# A minibinder for a Senna tora B3 domain-containing protein

The starting design was an 82-residue minibinder that laid its small β-sheet against a B3 domain-containing protein from Senna tora. Structures and binding effects here were predicted by computation, not measured in a laboratory.

Target, possibly one domain of the protein: MGEANAGRTEPLLLPWEMKRKIQDEMGGFEIKLLLEKQLFPTDLCSKHNRFSIPINKISKEFLREEEKKVLETRSGDGNKLGGIRVKIVDPCLREYDSLLEKWAITSPIYNLTHQWISVVQDNQFQCDDAVQLWSFRVPHDELCFALVVPLRSSDPSDCI

Starting design: MSVFEEIAEYFGLTKKQLKELKKEIKSEFPLFKAELKGGDKLIIFYNDEIDEVDLAYFGKKELDKKKVKRLLKELKKEYKKR

The predicted pose of the binder on its target:
Amino acid sequence: MGEANAGRTEPLLLPWEMKRKIQDEMGGFEIKLLLEKQLFPTDLCSKHNRFSIPINKISKEFLREEEKKVLETRSGDGNKLGGIRVKIVDPCLREYDSLLEKWAITSPIYNLTHQWISVVQDNQFQCDDAVQLWSFRVPHDELCFALVVPLRSSDPSDCI
Amino acid sequence: MSVFEEIAEYFGLTKKQLKELKKEIKSEFPLFKAELKGGDKLIIFYNDEIDEVDLAYFGKKELDKKKVKRLLKELKKEYKKR
């Protein structure tokens, strides 16, 4: 129920192994913690195959204006879907190709809608798991995300 | 006319898609995706942030905001009845 860290709503530090992966291996920059959330049941469901990102809970701006325009496109010219191809780096430093989309008329959310169920399965995510979503950029200014589980070891021996 | 038939008429759902929508709204966490004429897409889904059904539309149709909000309000009532 309660948070283990009194007076804090989110960790301030990126695990060392993730930081090295992002900065040294991927050339990452502009690393920002965007939110911490507990996984919804729909985040775990193979039918939905998506991770939801409530826009009103994002603590930092992470999108370029051009990207915002892409996400606001509701058809385009009949041949395009609104969405930005992104990479996700999971807690075990695996890379996945995903798609960032913006949904909803009532309460807008972003969704990561490709390969998400693989991320869930590969990390054995469960109900009540809390995850942190971080954003970063790689050359040539391509948007990426990293997932951190604050209560999990980054030790490779804990990864499947 | 039910809200489901109104949605089907407004967005151009097939009879199969209408049946799927009626079934899906009864689930705990709805997710209904329909490809429409001309490649447009309608998504009616459970929005976790507000714990309610919501709608996303990707297409060229100019939506009547008042009509869509009314339809969504009625659809939310159907979801709560499940």

The binder's third strand made backbone hydrogen bonds from Leu55 to the target's Ile105, while binder Leu31, Ile43, Phe45 and Ala56 gathered around the target's Trp103. Binder Asp54 hydrogen-bonded to the target's Thr106 and Ser107, and binder Glu24, Asp48 and Glu49 paired with target Lys47, Arg50 and Lys57, respectively.

Each variant introduced swaps into the template, the best design up to that point. Swaps always refer to binder residues.

## Around the target's Trp103 and Leu81

In Glu24Lys/Ile43Met, the original second-helix glutamate had formed a salt bridge with the target's Lys47, and the second-strand isoleucine had rested on its Trp103. Predicted affinity trailed that of the template, which was kept. Met43 still reached Trp103, but Lys24 found no steady partner. Turning an attractive charge pair into like charges was a plausible cause.

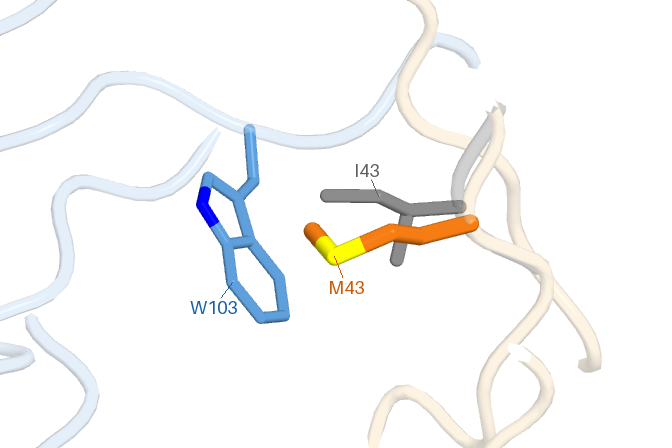
Ile43Met beside the target's Trp103, with the old side chain gray, the new one orange and target residues blue, as in all close-ups. In every panel, a dashed line is a polar contact in that particular model; the text counts only contacts that most of the models share.

Asp40Gln/Lys41Arg changed the second strand, where Asp40 had no steady contact and Lys41 lay against the target's Leu81. The predictions rated it an improvement, and it became the template. Arg41 formed a salt bridge with target Glu101, while Gln40 only grazed Gly76. Arginine's longer reach may have helped, though neither swap was tested alone.

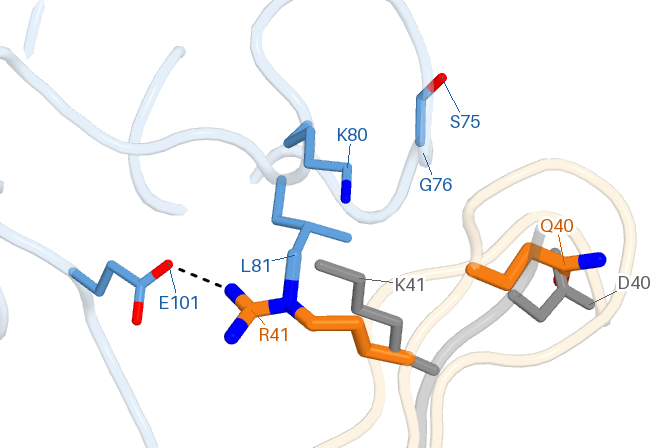
Asp40Gln/Lys41Arg with the target's Gly76, Leu81 and Glu101.

## The third strand and its neighbors

Asp48Glu/Leu55Phe replaced the loop aspartate that contacted target Phe40, Thr42 and Arg50, and the leucine paired with target Ile105. It made predicted binding much weaker and was dropped. The complex could not be placed reliably, leaving no new contacts to read. Either larger side chain might have upset a close fit.

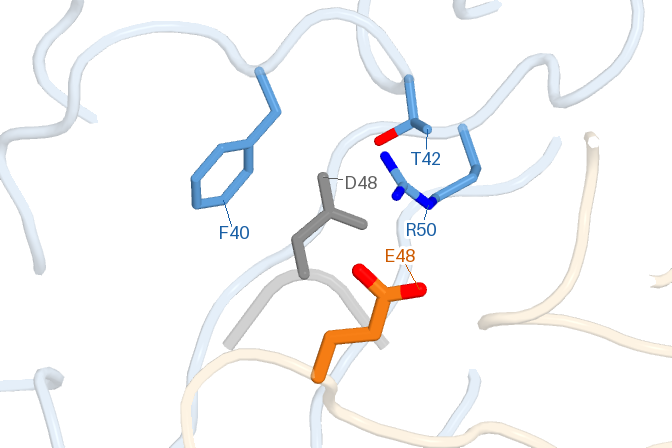
Asp48Glu, overlaid on the template's pose, with the target's Phe40, Thr42 and Arg50.

Leu55Met/Phe58Tyr altered the same leucine and a third-strand phenylalanine that now sat on the target's Leu81 and Trp103. The variant showed reduced binding in the model and was set aside. Met55 preserved the leucine's contacts. Tyr58 hydrogen-bonded to the backbone of target Lys102 but left Trp103, perhaps a poor trade for nonpolar packing.

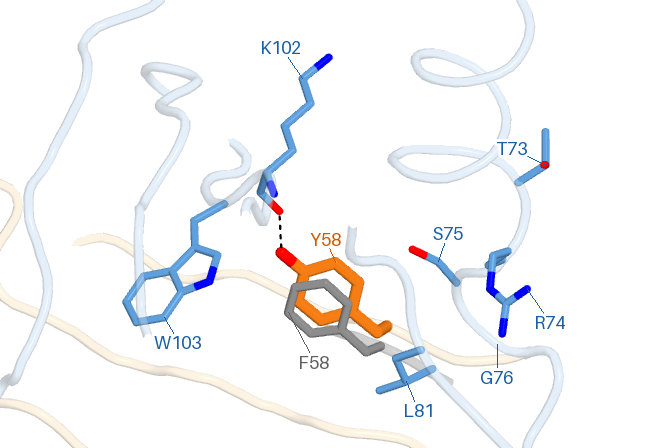
Phe58Tyr with the target's Leu81, Lys102 and Trp103.

Arg41Trp/Tyr57Leu removed the arginine bridging to target Glu101 and a third-strand tyrosine that brushed target Arg74. The model indicated impaired binding, so the template stood. Trp41 leaned on the target's Leu81, and Leu57 made no lasting contact. The added hydrophobic surface apparently did not repay the lost charge pair.

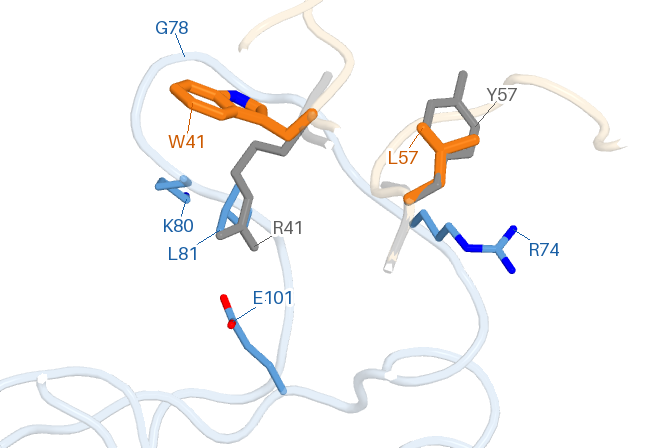
Arg41Trp/Tyr57Leu with the target's Arg74, Leu81 and Glu101.

## The binder's first helix and loops

Phe4Tyr/Glu28Pro changed a first-helix residue and a loop residue, neither in steady contact with the target. This form was predicted to perform better than the template and replaced it. The new residues also stayed clear of the target. Elsewhere, binder Phe29, Asp48 and Leu55 gained hydrogen bonds to target Lys47, Thr42 and Ala104, respectively, while other contacts lapsed, including the salt bridge to target Arg50. Proline may have stiffened the loop, but the contacts gave no clear explanation.

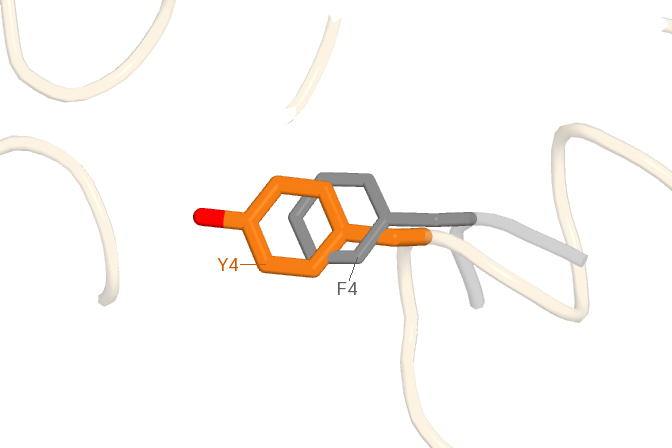
Phe4Tyr, with no target residue near enough to draw.

In Tyr46Asn/Glu49Gln, the second-strand tyrosine had skimmed the target's Thr42 and the loop glutamate had lain on its Phe40. Computed affinity fell below the template's, and the swaps were discarded. Asn46 had no steady contact, while Gln49 touched target Phe40 and Pro54. The recently gained hydrogen bonds disappeared and the Arg50 salt bridge returned, a mixed exchange with no obvious culprit.

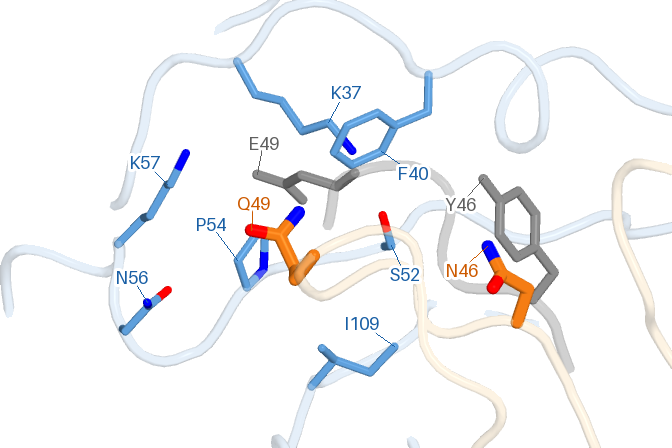
Tyr46Asn/Glu49Gln with the target's Phe40 and Pro54.

Phe29Gly/Phe45Ile removed a loop ring covering target Pro41 and Thr42 and a second-strand ring spanning target Trp103, Ala104 and Ile109. It was a large predicted setback and was not kept. Gly29 retained only backbone hydrogen bonds, Ile45 reached only Trp103, and binder Leu31 slipped off that tryptophan. The smaller residues probably left the interface underfilled.

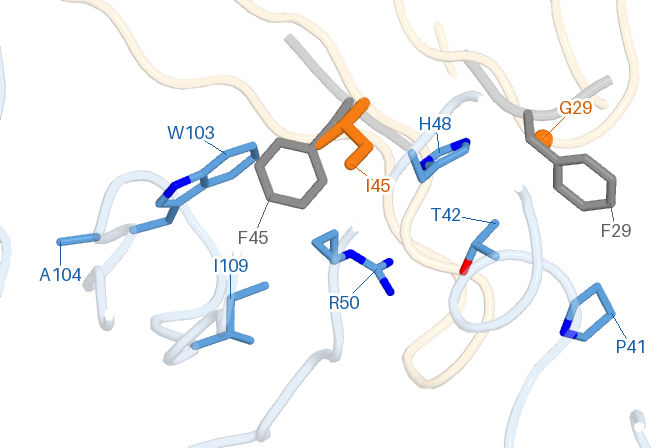
Phe29Gly/Phe45Ile with the target's Pro41, Thr42, Trp103, Ala104 and Ile109.

Glu49Tyr/Val68Leu replaced the glutamate on target Phe40 and a third-helix valine that just reached target Ile105. It made modelled binding stronger and became the template. Tyr49 nestled among the target's Phe40, Ser52, Pro54 and Ile109 and hydrogen-bonded to Lys37 and Ser52. Leu68 settled onto Ile105, and the Arg50 salt bridge re-formed. A ring with a polar tip seemed suited to this mixed patch in a way glutamine was not, although Leu68 may have shared the credit.

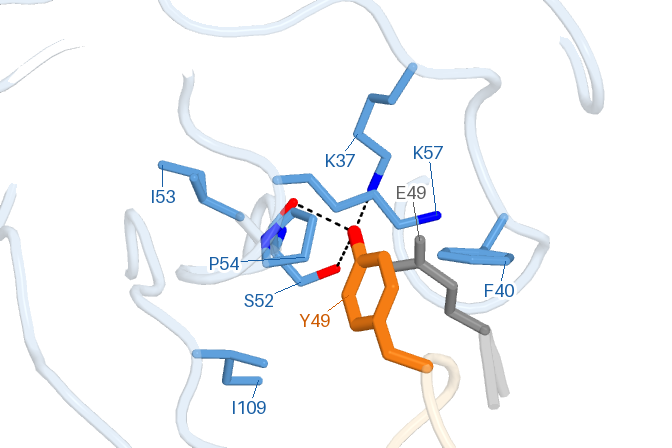
Glu49Tyr with the target's Lys37, Phe40, Ser52, Pro54 and Ile109.

## The sheet and flanking helices

Gln40Asp/Tyr79Trp reverted a glutamine that lightly touched target Leu81 and enlarged a third-helix tyrosine with no steady target contact. The variant showed essentially unchanged predicted binding, and the template stayed. Neither new residue engaged the target. This suggested that Arg41 had mattered more than Gln40 when the two were introduced.

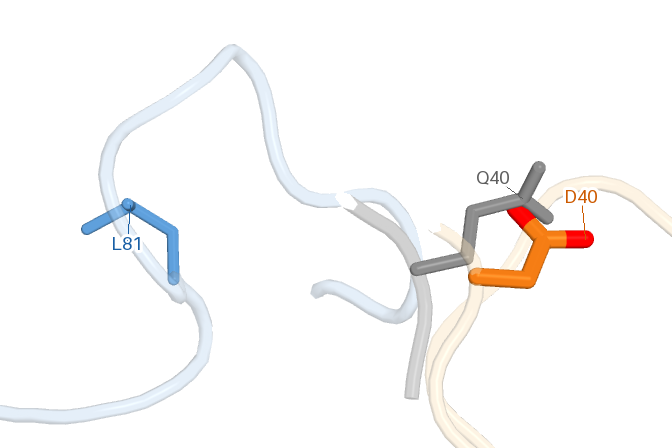
Gln40Asp with the target's Leu81.

Gln40Lys/Leu55Met changed that glutamine again, along with the leucine resting on target Ile105. The model indicated severely impaired binding, and the variant was dropped. No dependable pose emerged. Met55 had held its contacts in an earlier variant, so Lys40, the combination or the altered template could have been responsible.

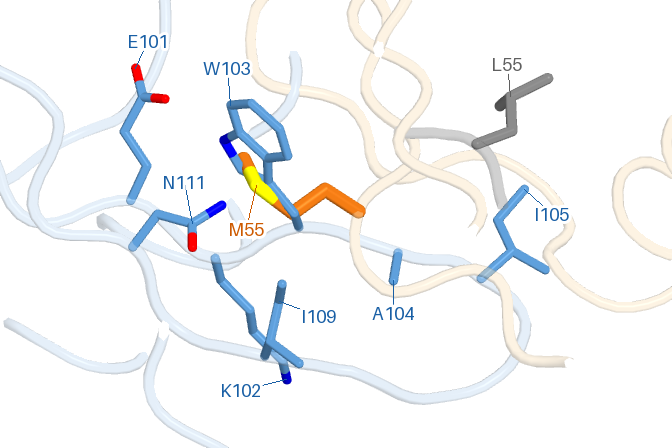
Leu55Met, overlaid on the template's pose, with the target's Trp103, Ala104 and Ile105.

Glu24Phe/Phe58Tyr replaced the salt-bridge partner of target Lys47 and the ring on target Leu81 and Trp103. This form performed far worse than the template in the predictions and was rejected. Phe24 made no steady contact. Tyr58 again bonded to the backbone of target Lys102, this time leaving both Leu81 and Trp103. Both losses echoed earlier variants, and both probably contributed.

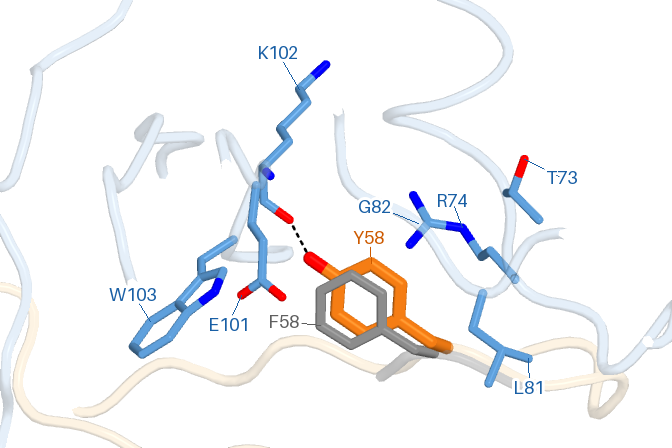
Phe58Tyr with the target's Leu81, Lys102 and Trp103.

Ile43Val/Leu55Ser shortened the side chains lying on the target's Trp103 and Ile105. Predicted affinity fell far short of the template's, so neither swap was retained. The model found no trustworthy arrangement for the complex. Reduced nonpolar cover may have loosened the strand pairing, although size alone could not explain position 55, where variants with larger residues had also fared badly.

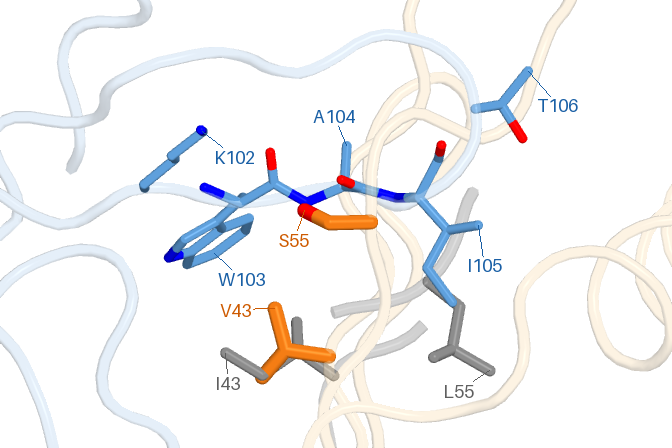
Ile43Val/Leu55Ser, overlaid on the template's pose, with the target's Trp103 and Ile105.

Gly38Gln/Phe45Ile changed a loop glycine that grazed target Gly78 and Asn79, plus the ring across target Trp103, Ala104 and Ile109. The predictions marked it as a major setback, and the template remained. Gln38 merely brushed target Gly76, and Ile45 again touched only Trp103. Binder Tyr49 also lost target Ile109, and binder Ile50 lost Thr106 and Ser107, suggesting that Phe45 helped seat their loop.

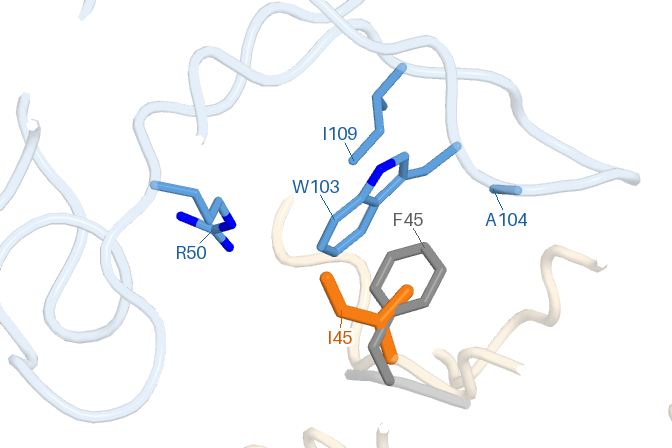
Phe45Ile with the target's Trp103, Ala104 and Ile109.

Lys33Arg/Lys69Phe replaced a first-strand lysine at the edge of target Trp103 and a third-helix lysine lying on target Ile105. It made predicted binding about the same and was not adopted. Arg33 made only glancing contact with the target's Lys47, His48 and Trp103. Phe69 packed on Ile105 as the lysine had, probably adding little.

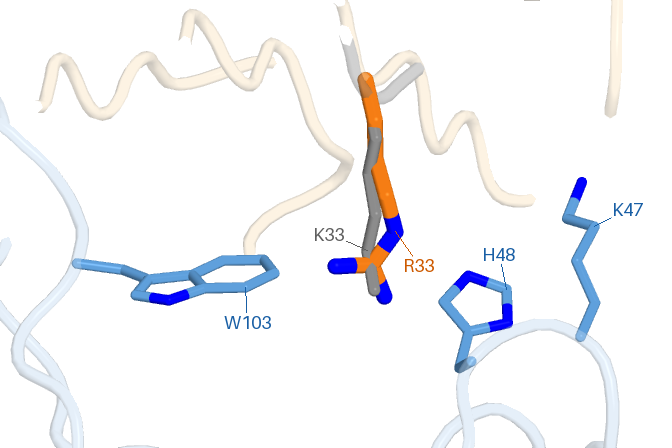
Lys33Arg with the target's Lys47, His48 and Trp103.

## What the target wants from a binder

The best design carried Phe4Tyr/Glu28Pro/Asp40Gln/Lys41Arg/Glu49Tyr/Val68Leu. It was predicted to bind far better than the starting design, with a confidently modelled interface.

Final design: MSVYEEIAEYFGLTKKQLKELKKEIKSPFPLFKAELKGGQRLIIFYNDYIDEVDLAYFGKKELDKKKLKRLLKELKKEYKKR

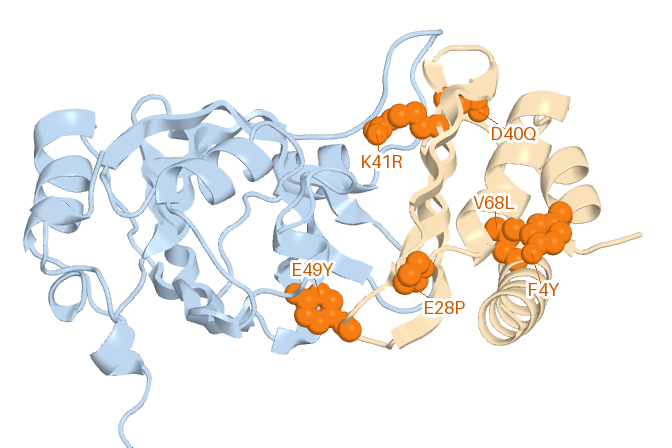
The final complex, with the target pale blue, the binder pale orange and side chains that differ from the start as orange spheres.

The predictions favored a nonpolar center, with binder Leu31, Ile43, Phe45, Ala56 and Phe58 around the target's Trp103, and binder Leu55 and Leu68 on its Ile105. Backbone pairing at Leu55 and hydrogen bonds from Asp54 accompanied this packing. They also favored aromatic rings at binder positions 29 and 49, with Tyr49 both packing and hydrogen-bonding near the target's Phe40 and Ser52. At the rim they favored complementary charges: binder Glu24, Arg41 and Asp48 opposite target Lys47, Glu101 and Arg50, respectively.

The changes to avoid, according to the predictions, were shrinking binder Phe29 or Phe45, adding a hydroxyl to Phe58, replacing Leu55 and giving up the charge at 24 or 41. Binder positions 33, 69 and 79 appeared tolerant of the swaps tried. Because every variant paired its swaps, each preference for a single residue remained an inference.